# Fitting an antibody to the nascent polypeptide-associated complex protein

A glutamine offers its polar amide beside a patch of hydrophobic helix surface on our target, the nascent polypeptide-associated complex protein from the TACK group of archaea. The binder is an antibody Fv, with VH and VL each numbered sequentially. Every structure and outcome here comes from computation, with no measurement behind it.

Target: MMFRGNRQFRRMFDKMGLNMNQLDDVEEVIIKTASKDIIVKKPTVAEIQAQDSTIYQVVAEDIEEIEKEVKKFNEEDVMLVAQQAGVSKEEAEKALEEAEGDLARAILMLTT

Starting design: VH: DVQLQESGPSLVKPSQTLSLTCSVTGDSLSSNFWSWIRKFPGNRLEYMGYVYYRRDTKYNPSLKSRISITRDTSKNQYYLDLNSVTTEDTATYYCANLVLTYWGQGTLVTVSA VL: DIVLTQSPATLSVTPGNSVSLSCRASQSIGSYLHWYQQKSHESPRLLIKAASTLESGIPSRFSGSGSGTDFTLSINSVETEDFGMYFCQQAYDTLLTFGGGTKLEIK

Here is the predicted structure of the unmutated complex.
Amino acid sequence: MMFRGNRQFRRMFDKMGLNMNQLDDVEEVIIKTASKDIIVKKPTVAEIQAQDSTIYQVVAEDIEEIEKEVKKFNEEDVMLVAQQAGVSKEEAEKALEEAEGDLARAILMLTT
Amino acid sequence: DVQLQESGPSLVKPSQTLSLTCSVTGDSLSSNFWSWIRKFPGNRLEYMGYVYYRRDTKYNPSLKSRISITRDTSKNQYYLDLNSVTTEDTATYYCANLVLTYWGQGTLVTVSA
Amino acid sequence: DIVLTQSPATLSVTPGNSVSLSCRASQSIGSYLHWYQQKSHESPRLLIKAASTLESGIPSRFSGSGSGTDFTLSINSVETEDFGMYFCQQAYDTLLTFGGGTKLEIK
């Protein structure tokens, strides 16, 4: 990012023993969460090196958020239901969707 | 084969907590859902609830304020605690898996002054 | 709660004869009904799952039928080892419930 104020931030970070380096020509930053993706188009990104960690500062003016389907169960849940009911992972996932993430309900639905 | 064994006191006084242990062998506690069931004098069976290794627990609503089902995966055991018992809690208590295909031998617990 | 009503409460039979035990649900439960046998001083044993599927290792003289609200356990040519309690159990709801039982006894 080419903000004229970055020198003030770099000077402050240098006083704290932090190294700040701007990354040039970043096209996008994607923050993936369980419920949504946050897409930052053409951000200004600075890499800040601390002794034990690296921090990325993202300055964003153009942000797009894409909602994900929220599942009430994870892959471990699907594996358990499949194992307990003796069915495929696909059948277990389908039962978990019908049971709205209730594992006991899904297992009982598949027990024949 | 999976085997379940109940253990605990056979006599509990009214107002005390009934505490039972189920020891599981032949399977890992984390691979199944584990249940408690009781059978009253007169042969009525009551499903009490279940526990799962990752904290999915369900209780019979009639017991919700008094029941706790917990587990210890390192000992391969799970537990029943029933608070504030009365003589109406006298029953044979069973541990079992979720689908009720494996049962323990049962343990008679009498609640009496 | 889903209430299961078993009838008769007691059934007296001479070995060799056939019997049928009834279980009625307070609401439709599809085929999510299981049958258990419990002999004196033993734990319940699964006989029939999903209304009609015979559990592995159970003698073929046992059979189950029905769906919805009305279910039947049949024992063809009762043997002396069959005497004891029989329970139906629904698995439609995760709050599992049992019928009141039918006692099968020698006539």
């Amino acid at each position: 990012m080419m903000f004229r104020g970055n020198r003030q931030f770099r000077r402050m970070f240098d006083k704290m023993g932090l190294n700040m380096n701007q990354l040039d020509d970043v096209e996008e930053v994607i923050i993936k969460t369980a419920s949504k993706d946050i897409i930052v188009k053409k951000p200004t990104v600075a890499e800040i090196q601390a002794q034990d960690s690296t921090i990325y500062q993202v300055v964003a003016e153009d942000i797009e958020e894409i909602e994900k389907e929220v599942k009430k169960f994870n892959e471990e849940d699907v594996m358990l239901v499949a194992q307990q009911a003796g069915v495929s992972k696909e059948e277990a996932e389908k039962a978990l969707e019908e049971a709205e993430g209730d594992l006991a309900r899904a297992i009982l639905m598949l027990t024949t | 084969d999976v085997q379940l064994q109940e253990s605990g006191p056979s006599l509990v006084k009214p107002s005390q907590t009934l505490s039972l242990t189920c020891s599981v062998t032949g399977d890992s506690l984390s691979s199944n859902f584990w249940s408690w069931i009781r059978k009253f004098p007169g042969n009525r069976l009551e499903y009490m609830g279940y526990v799962y290794y990752r904290r999915d627990t369900k209780y019979n609503p009639s017991l919700k304020s008094r029941i706790s089902i917990t587990r210890d995966t390192s000992k391969n055991q799970y537990y029943l605690d029933l608070n504030s018992v009365t003589t109406e809690d006298t029953a044979t208590y069973y541990c079992a898996n979720l689908v009720l295909t494996y049962w323990g031998q049962g343990t008679l617990v009498t609640v009496s002054a | 709660d889903i209430v299961l009503t078993q009838s008769p409460a007691t059934l007296s039979v001479t070995p060799g004869n056939s019997v049928s035990l009834s279980c009625r649900a307070s609401q439709s439960i599809g085929s999510y009904l299981h049958w258990y046998q419990q002999k004196s001083h033993e734990s319940p044993r699964l006989l029939i799952k999903a209304a009609s599927t015979l559990e592995s290792g159970i003698p073929s003289r046992f059979s189950g039928s029905g769906s919805g609200t009305d279910f039947t356990l049949s024992i063809n040519s009762v043997e002396t080892e069959d005497f004891g309690m029989y329970f139906c159990q629904q698995a439609y709801d995760t709050l599992l419930t049992f019928g009141g039982g039918t006692k099968l006894e020698i006539k």

Binder residues carry a VH or VL label; all others belong to the target. Each mutant is built on and compared with the current lead, initially the starting design.

## Isoleucine in place of VH Leu29

VH Leu29, in CDR-H1, has no stable contact with the target. Does moving its branch point matter?

Result: No real change is expected, and the mutant is set aside. Isoleucine also stays clear of the target.

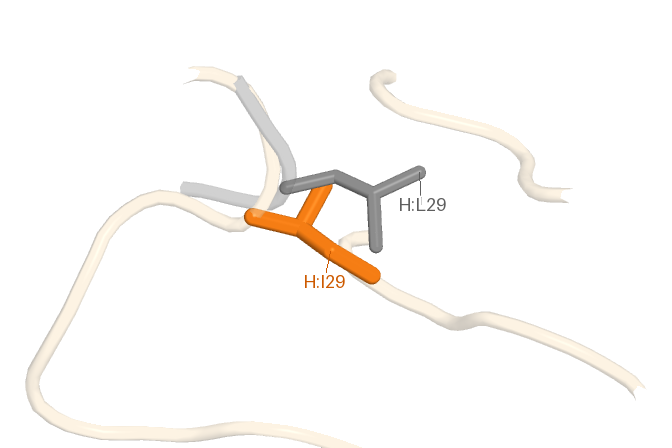
Isoleucine in place of VH Leu29, with old side chains gray, new ones orange and target residues blue, though none is near enough to appear here. In every panel, a dashed line is a polar contact in that particular model; the discussion ignores those that don't recur across predictions.

## Valine in place of VL Glu55

VL Glu55, in CDR-L2, makes no lasting target contact. What does removing its charge do?

Result: The prediction is about level, so the current lead stays. Valine makes no contact either, and a salt bridge appearing between VH Arg55 and Asp77 brings no evident gain.

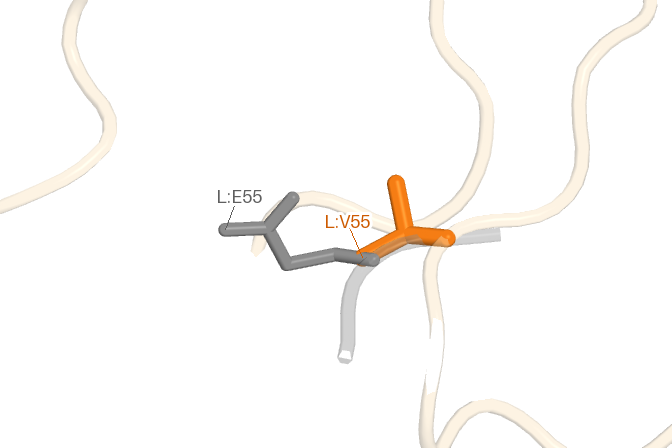
Valine in place of VL Glu55, with no target residue nearby.

## Glutamine in place of VH Phe33, phenylalanine in place of VH Leu98

VH Phe33, in CDR-H1, rests on Leu103, Ala104 and Ile107. VH Leu98, in CDR-H3, covers Ala104, Ile107 and Leu108. How does this patch take an amide and a relocated ring?

Result: The pair is expected to hurt and is dropped. The antibody cannot be placed reliably. Added polarity, crowding or both could be responsible.

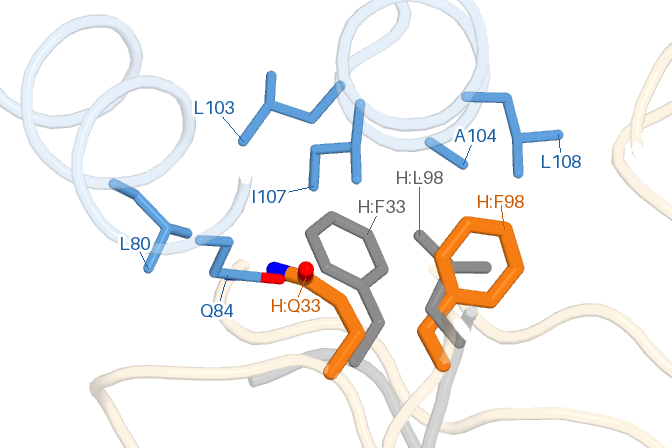
Glutamine at VH 33 and phenylalanine at VH 98, near Leu103, Ala104, Ile107 and Leu108.

## Asparagine in place of VH Phe33

Only the ring over Leu103, Ala104 and Ile107 changes here. Can a small amide do its job?

Result: This replacement is expected to hurt badly and is discarded. No dependable binding arrangement emerges, probably because asparagine covers hydrophobic surface poorly and is costly to strip of water.

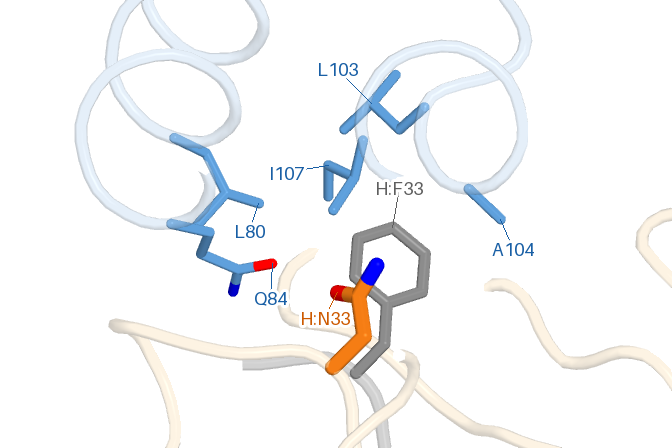
Asparagine at VH 33, near Leu103, Ala104 and Ile107.

## Leucine in place of VL Ala50, glutamine in place of VL Tyr92

VL Ala50, in CDR-L2, lies against Thr112. VL Tyr92, in CDR-L3, hydrogen-bonds to Arg105 through its backbone. What happens when one grows and the other loses its ring?

Result: Together they are expected to hurt, and neither is kept. The docking becomes uncertain, leaving no contacts to show which is at fault.

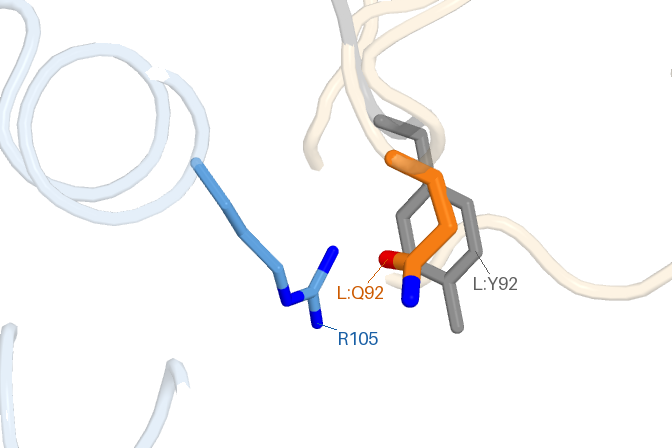
Glutamine at VL 92, beside Arg105.

## Aspartate in place of VH Tyr53, asparagine in place of VH Asp56

Neither CDR-H2 residue holds a stable target contact. Does reworking this loop make a difference?

Result: The mutant is expected to help and becomes the current lead. VH Asn56 brushes Leu103, while VH Asp53 stays clear. A neutral amide may suit that leucine better than a charge, but so faint a contact explains little, and either replacement could contribute.

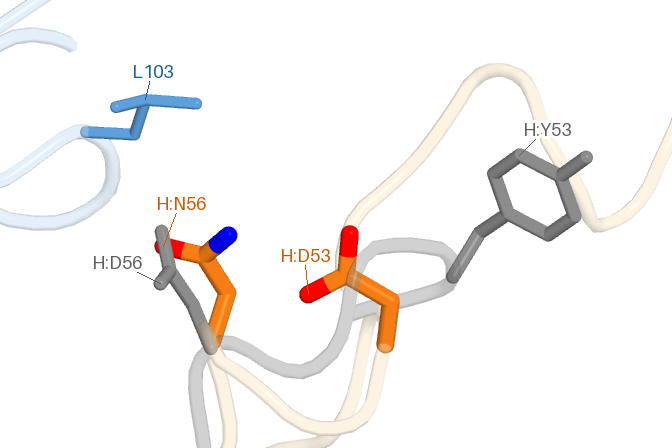
Aspartate at VH 53 and asparagine at VH 56, with Leu103.

## Asparagine in place of VH Tyr52, leucine in place of VL Ala50

VH Tyr52, in CDR-H2, leans on Leu80, and VL Ala50 meets Thr112. What comes of shrinking the first and enlarging the second?

Result: The combination is expected to hurt greatly and is rejected. VH Asn52 loses Leu80, while VL Leu50 still reaches Thr112. The lost ring is a plausible cause, though this leucine also featured in an earlier setback.

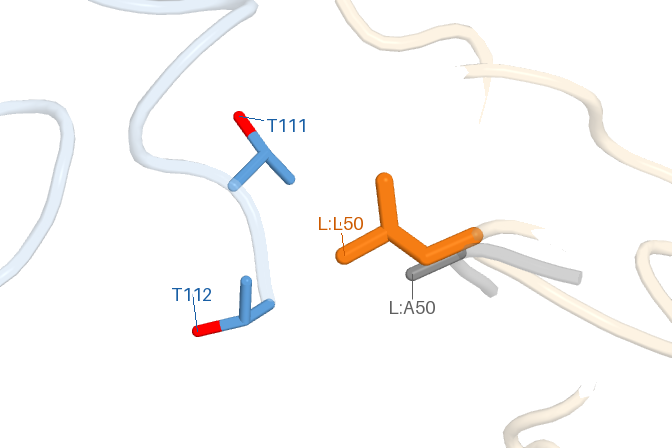
Leucine at VL 50, near Thr111 and Thr112.

## Serine in place of VL Tyr32, phenylalanine in place of VL Leu96

VL Tyr32, in CDR-L1, spans Met109 and Thr112. VL Leu96, in CDR-L3, touches Leu108. Can aromatic bulk move between these loops?

Result: The move is expected to hurt severely, so the current lead stands. VL Phe96 retains Leu108, but VL Ser32 loses its contacts and VH Val99 leaves Thr111. The hold on the target's tail appears to loosen.

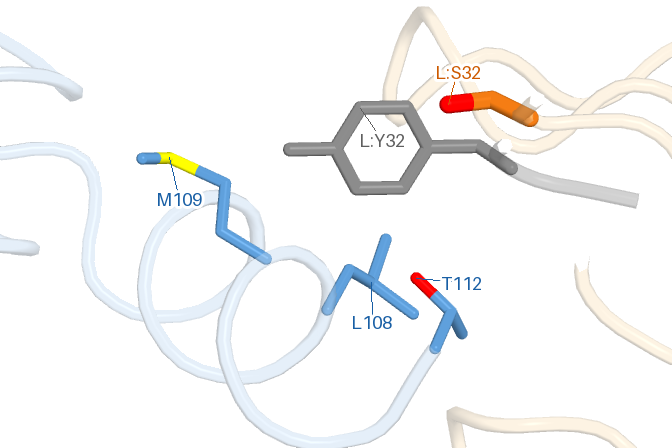
Serine at VL 32, near Leu108, Met109 and Thr112.

## Serine in place of VL Ala91, tryptophan in place of VL Leu96

In CDR-L3, VL Ala91 grazes Leu108 and VL Leu96 sits against it. How do a hydroxyl and a double ring fare there?

Result: They are expected to hurt substantially and are abandoned. The modelled complex is unreliable; tryptophan may be too large for the space.

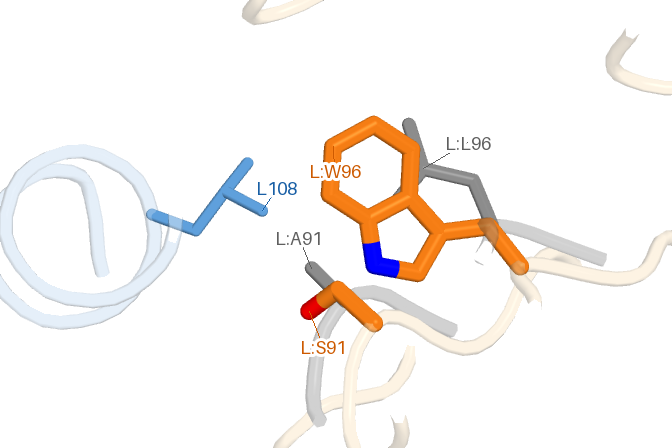
Serine at VL 91 and tryptophan at VL 96, overlaid on the earlier design's pose near Leu108.

## Asparagine in place of VH Phe33, valine in place of VH Tyr52

VH Phe33 now contacts Leu80, Leu103, Ala104 and Ile107, and VH Tyr52 shares Leu80. What follows from replacing both rings?

Result: This mutant is expected to hurt badly and goes no further. Its position on the target is unresolved. The asparagine was damaging alone, so the valine's role is unknown.

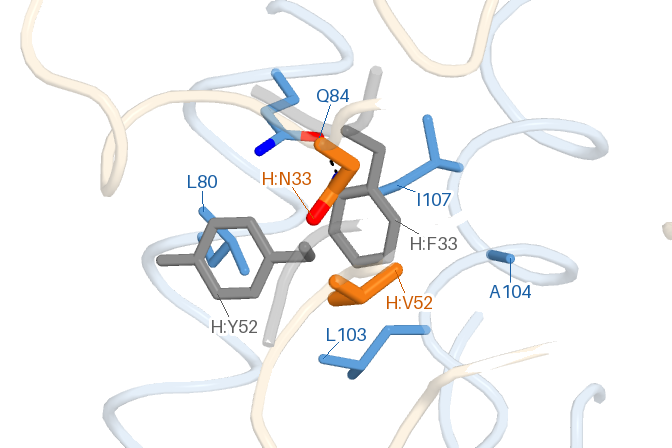
Asparagine at VH 33 and valine at VH 52, near Leu80, Leu103, Ala104 and Ile107.

## Leucine in place of VH Val99

VH Val99, in CDR-H3, rests against Thr111. What does a longer side chain do?

Result: It is expected to make little difference and is not adopted. Leucine reaches Ile107 as well, and VL Tyr32 gains a hydrogen bond to the Met109 backbone. Extra contacts need not improve a design.

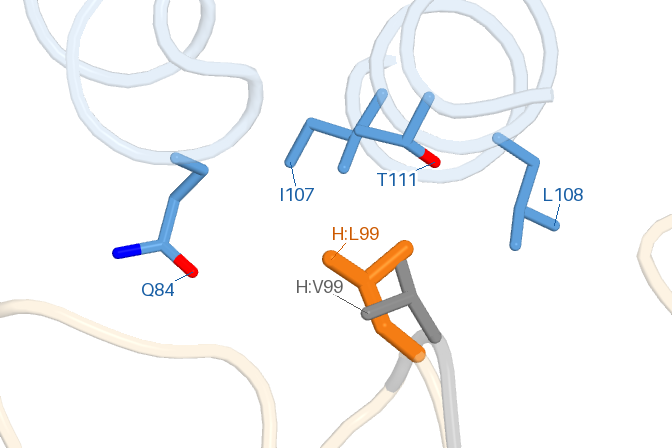
Leucine at VH 99, near Ile107 and Thr111.

## Lysine in place of VH Ser31, aspartate in place of VL Ala91

VH Ser31, in CDR-H1, bonds to Gln84 through its backbone, and VL Ala91 skims Leu108. How do charges fare here?

Result: The expected effect is neutral, and neither is retained. VH Lys31 preserves the bond, which needs no particular side chain. VL Asp91 contacts Leu108, and VL Tyr32 bonds to the Met109 backbone.

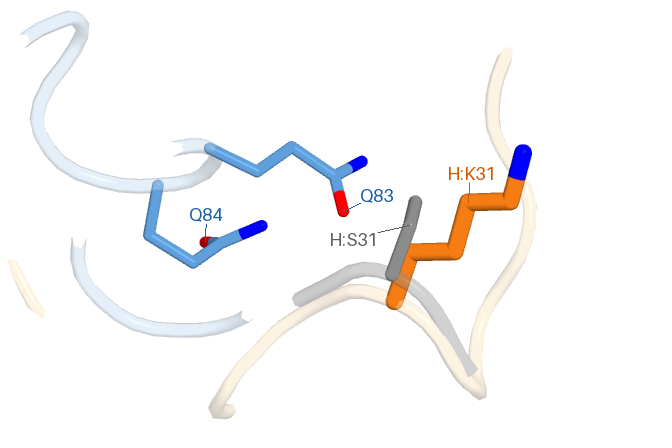
Lysine at VH 31, near Gln83 and Gln84.

## Glutamate in place of VH Arg55, serine in place of VL Ala91

VH Arg55, in CDR-H2, has no persistent partner, while VL Ala91 just reaches Leu108. Do a reversed charge and a hydroxyl matter?

Result: They are expected neither to help nor to hurt, and the current lead remains. VH Glu55 stays free, and VL Ser91 meets Leu108. Serine's acceptance here points to tryptophan as the likelier problem in their earlier pairing.

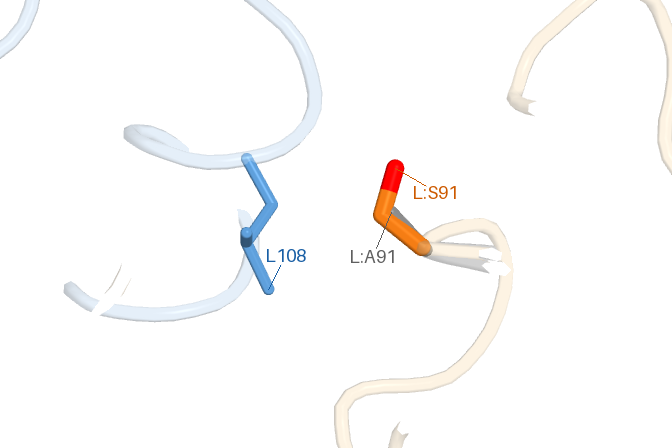
Serine at VL 91, beside Leu108.

## Arginine in place of VH Asn32

VH Asn32, in CDR-H1, lies against Gln84 and hydrogen-bonds to it. What does a long, charged side chain change?

Result: Arginine is expected to help, and this mutant takes over as the current lead. It keeps the contact but not the hydrogen bond, while the VH Phe33 backbone gains one to Gln84. The loop may settle more comfortably around the glutamine.

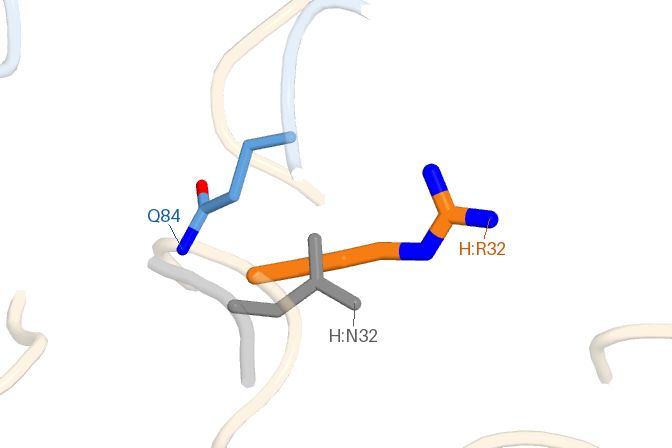
Arginine at VH 32, beside Gln84.

## Leucine in place of VH Phe33, valine in place of VH Tyr50

VH Phe33 covers Leu80, Leu103, Ala104 and Ile107, with its backbone bonded to Gln84. VH Tyr50, in CDR-H2, touches Ala104. How do smaller hydrophobic residues compare?

Result: The pair is expected to help and is carried forward. VH Leu33 holds only Leu103 and Ala104, VH Val50 makes no stable contact, and VL His34 leaves Thr112. However, VH Arg32 now hydrogen-bonds to Gln84, VH Tyr52 reaches Leu103, and VH Asn56 bonds to the Leu103 backbone. Less bulk may let these neighbors approach, though the credit cannot be divided.

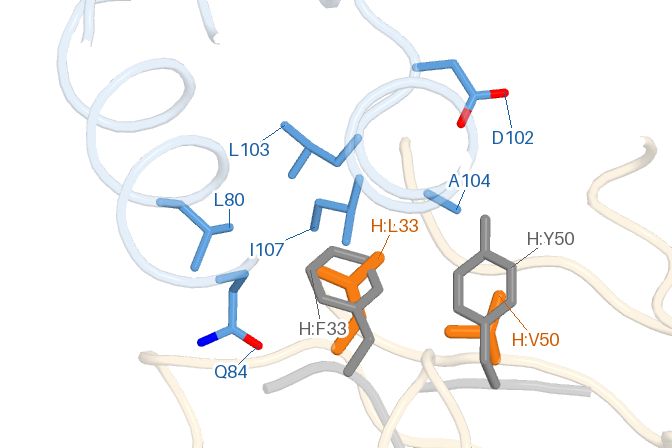
Leucine at VH 33 and valine at VH 50, near Gln84, Leu103 and Ala104.

## Tyrosine in place of VH Leu33

VH Leu33 sits on Leu103 and Ala104. What does a ring with a hydroxyl do here?

Result: Tyrosine is expected to hurt sharply, so leucine stays. No trustworthy placement is found. Phenylalanine fitted earlier, so the hydroxyl may be unwelcome, or the reshaped interface may lack room for a ring.

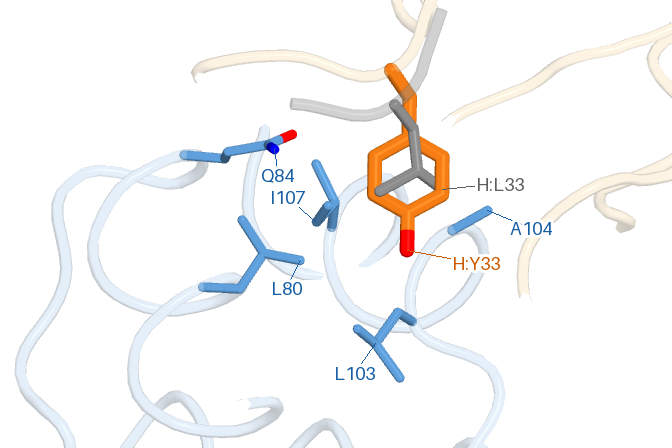
Tyrosine at VH 33, near Leu103, Ala104 and Ile107.

## Glutamine in place of VL Ala50, methionine in place of VL Ala91

VL Ala50 touches Thr112, and VL Ala91 grazes Leu108. What does lengthening both achieve?

Result: The mutant is expected to hurt and is passed over. VL Gln50 contacts Thr111 and Thr112 and bonds to the Thr111 backbone. VL Met91 meets Leu108, and VL Lys49 contacts Thr112 and bonds to its backbone. These gains leave the decline unexplained.

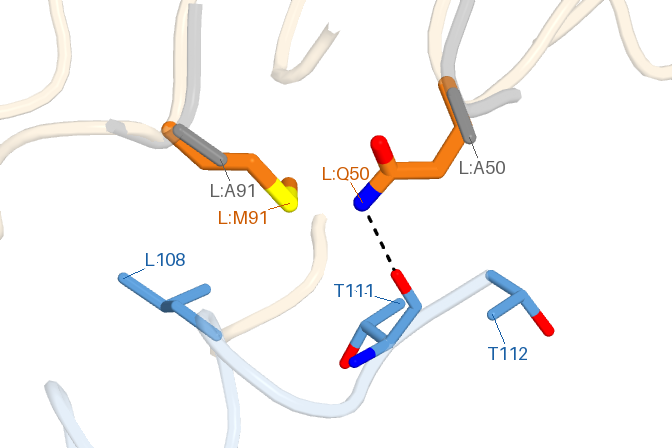
Glutamine at VL 50 and methionine at VL 91, near Leu108, Thr111 and Thr112.

## Serine in place of VH Leu98, tryptophan in place of VL Tyr92

VH Leu98 covers Ala104, Ile107 and Leu108, while VL Tyr92 lightly touches Arg105. How do a small polar residue and a larger ring fare?

Result: They are expected to hurt heavily and are not kept. VH Ser98 trades the hydrophobic patch for a hydrogen bond to Gln84, and VL Trp92 finds no partner. VH Leu33 gains Leu80, Ile107 and a backbone bond to Gln84, but VH Ser31 and VH Arg32 lose their Gln84 bonds, and VL Tyr32 its Met109 bond. Uncovering the patch is a likely, though unisolated, cause.

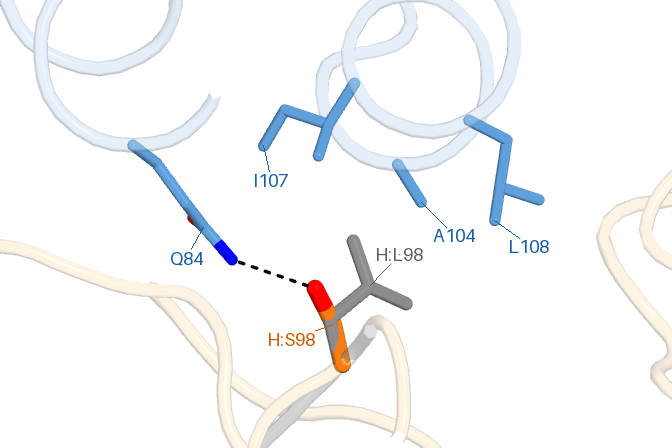
Serine at VH 98, near Gln84, Ala104, Ile107 and Leu108.

## What this target wants from a binder

The best design carries VH Arg32, VH Leu33, VH Val50, VH Asp53 and VH Asn56, with VL unchanged. It is predicted to be far better than the start, with a confidently modelled interface.

Final design: VH: DVQLQESGPSLVKPSQTLSLTCSVTGDSLSSRLWSWIRKFPGNRLEYMGVVYDRRNTKYNPSLKSRISITRDTSKNQYYLDLNSVTTEDTATYYCANLVLTYWGQGTLVTVSA VL: DIVLTQSPATLSVTPGNSVSLSCRASQSIGSYLHWYQQKSHESPRLLIKAASTLESGIPSRFSGSGSGTDFTLSINSVETEDFGMYFCQQAYDTLLTFGGGTKLEIK

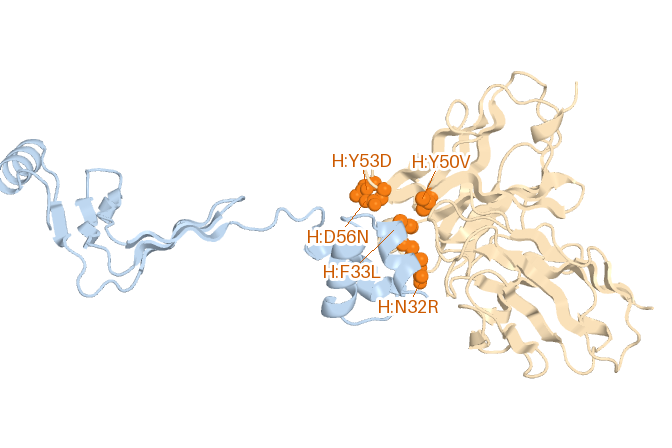
The final complex, with the target pale blue, the binder pale orange and side chains that differ from the start as orange spheres.

The predictions favor hydrophobic cover for Leu103, Ala104, Ile107 and Leu108, supplied by leucines at VH 33 and VH 98. Tyrosines flank this center, with VH Tyr52 on Leu80 and Leu103, and VL Tyr32 on Met109 and Thr112.

Polar partners ring the patch. VH Arg32 and the VH Ser31 backbone bond to Gln84, VH Asn56 bonds to the Leu103 backbone, and VH Lys58, never varied, pairs with Asp102.

Above all, the predictions argue against asparagine or tyrosine at VH 33. With less certainty, since these replacements came in pairs, they also disfavor removing the flanking tyrosines, enlarging VL Ala50, placing rings at VL 96, or exchanging VH Leu98 for serine or phenylalanine.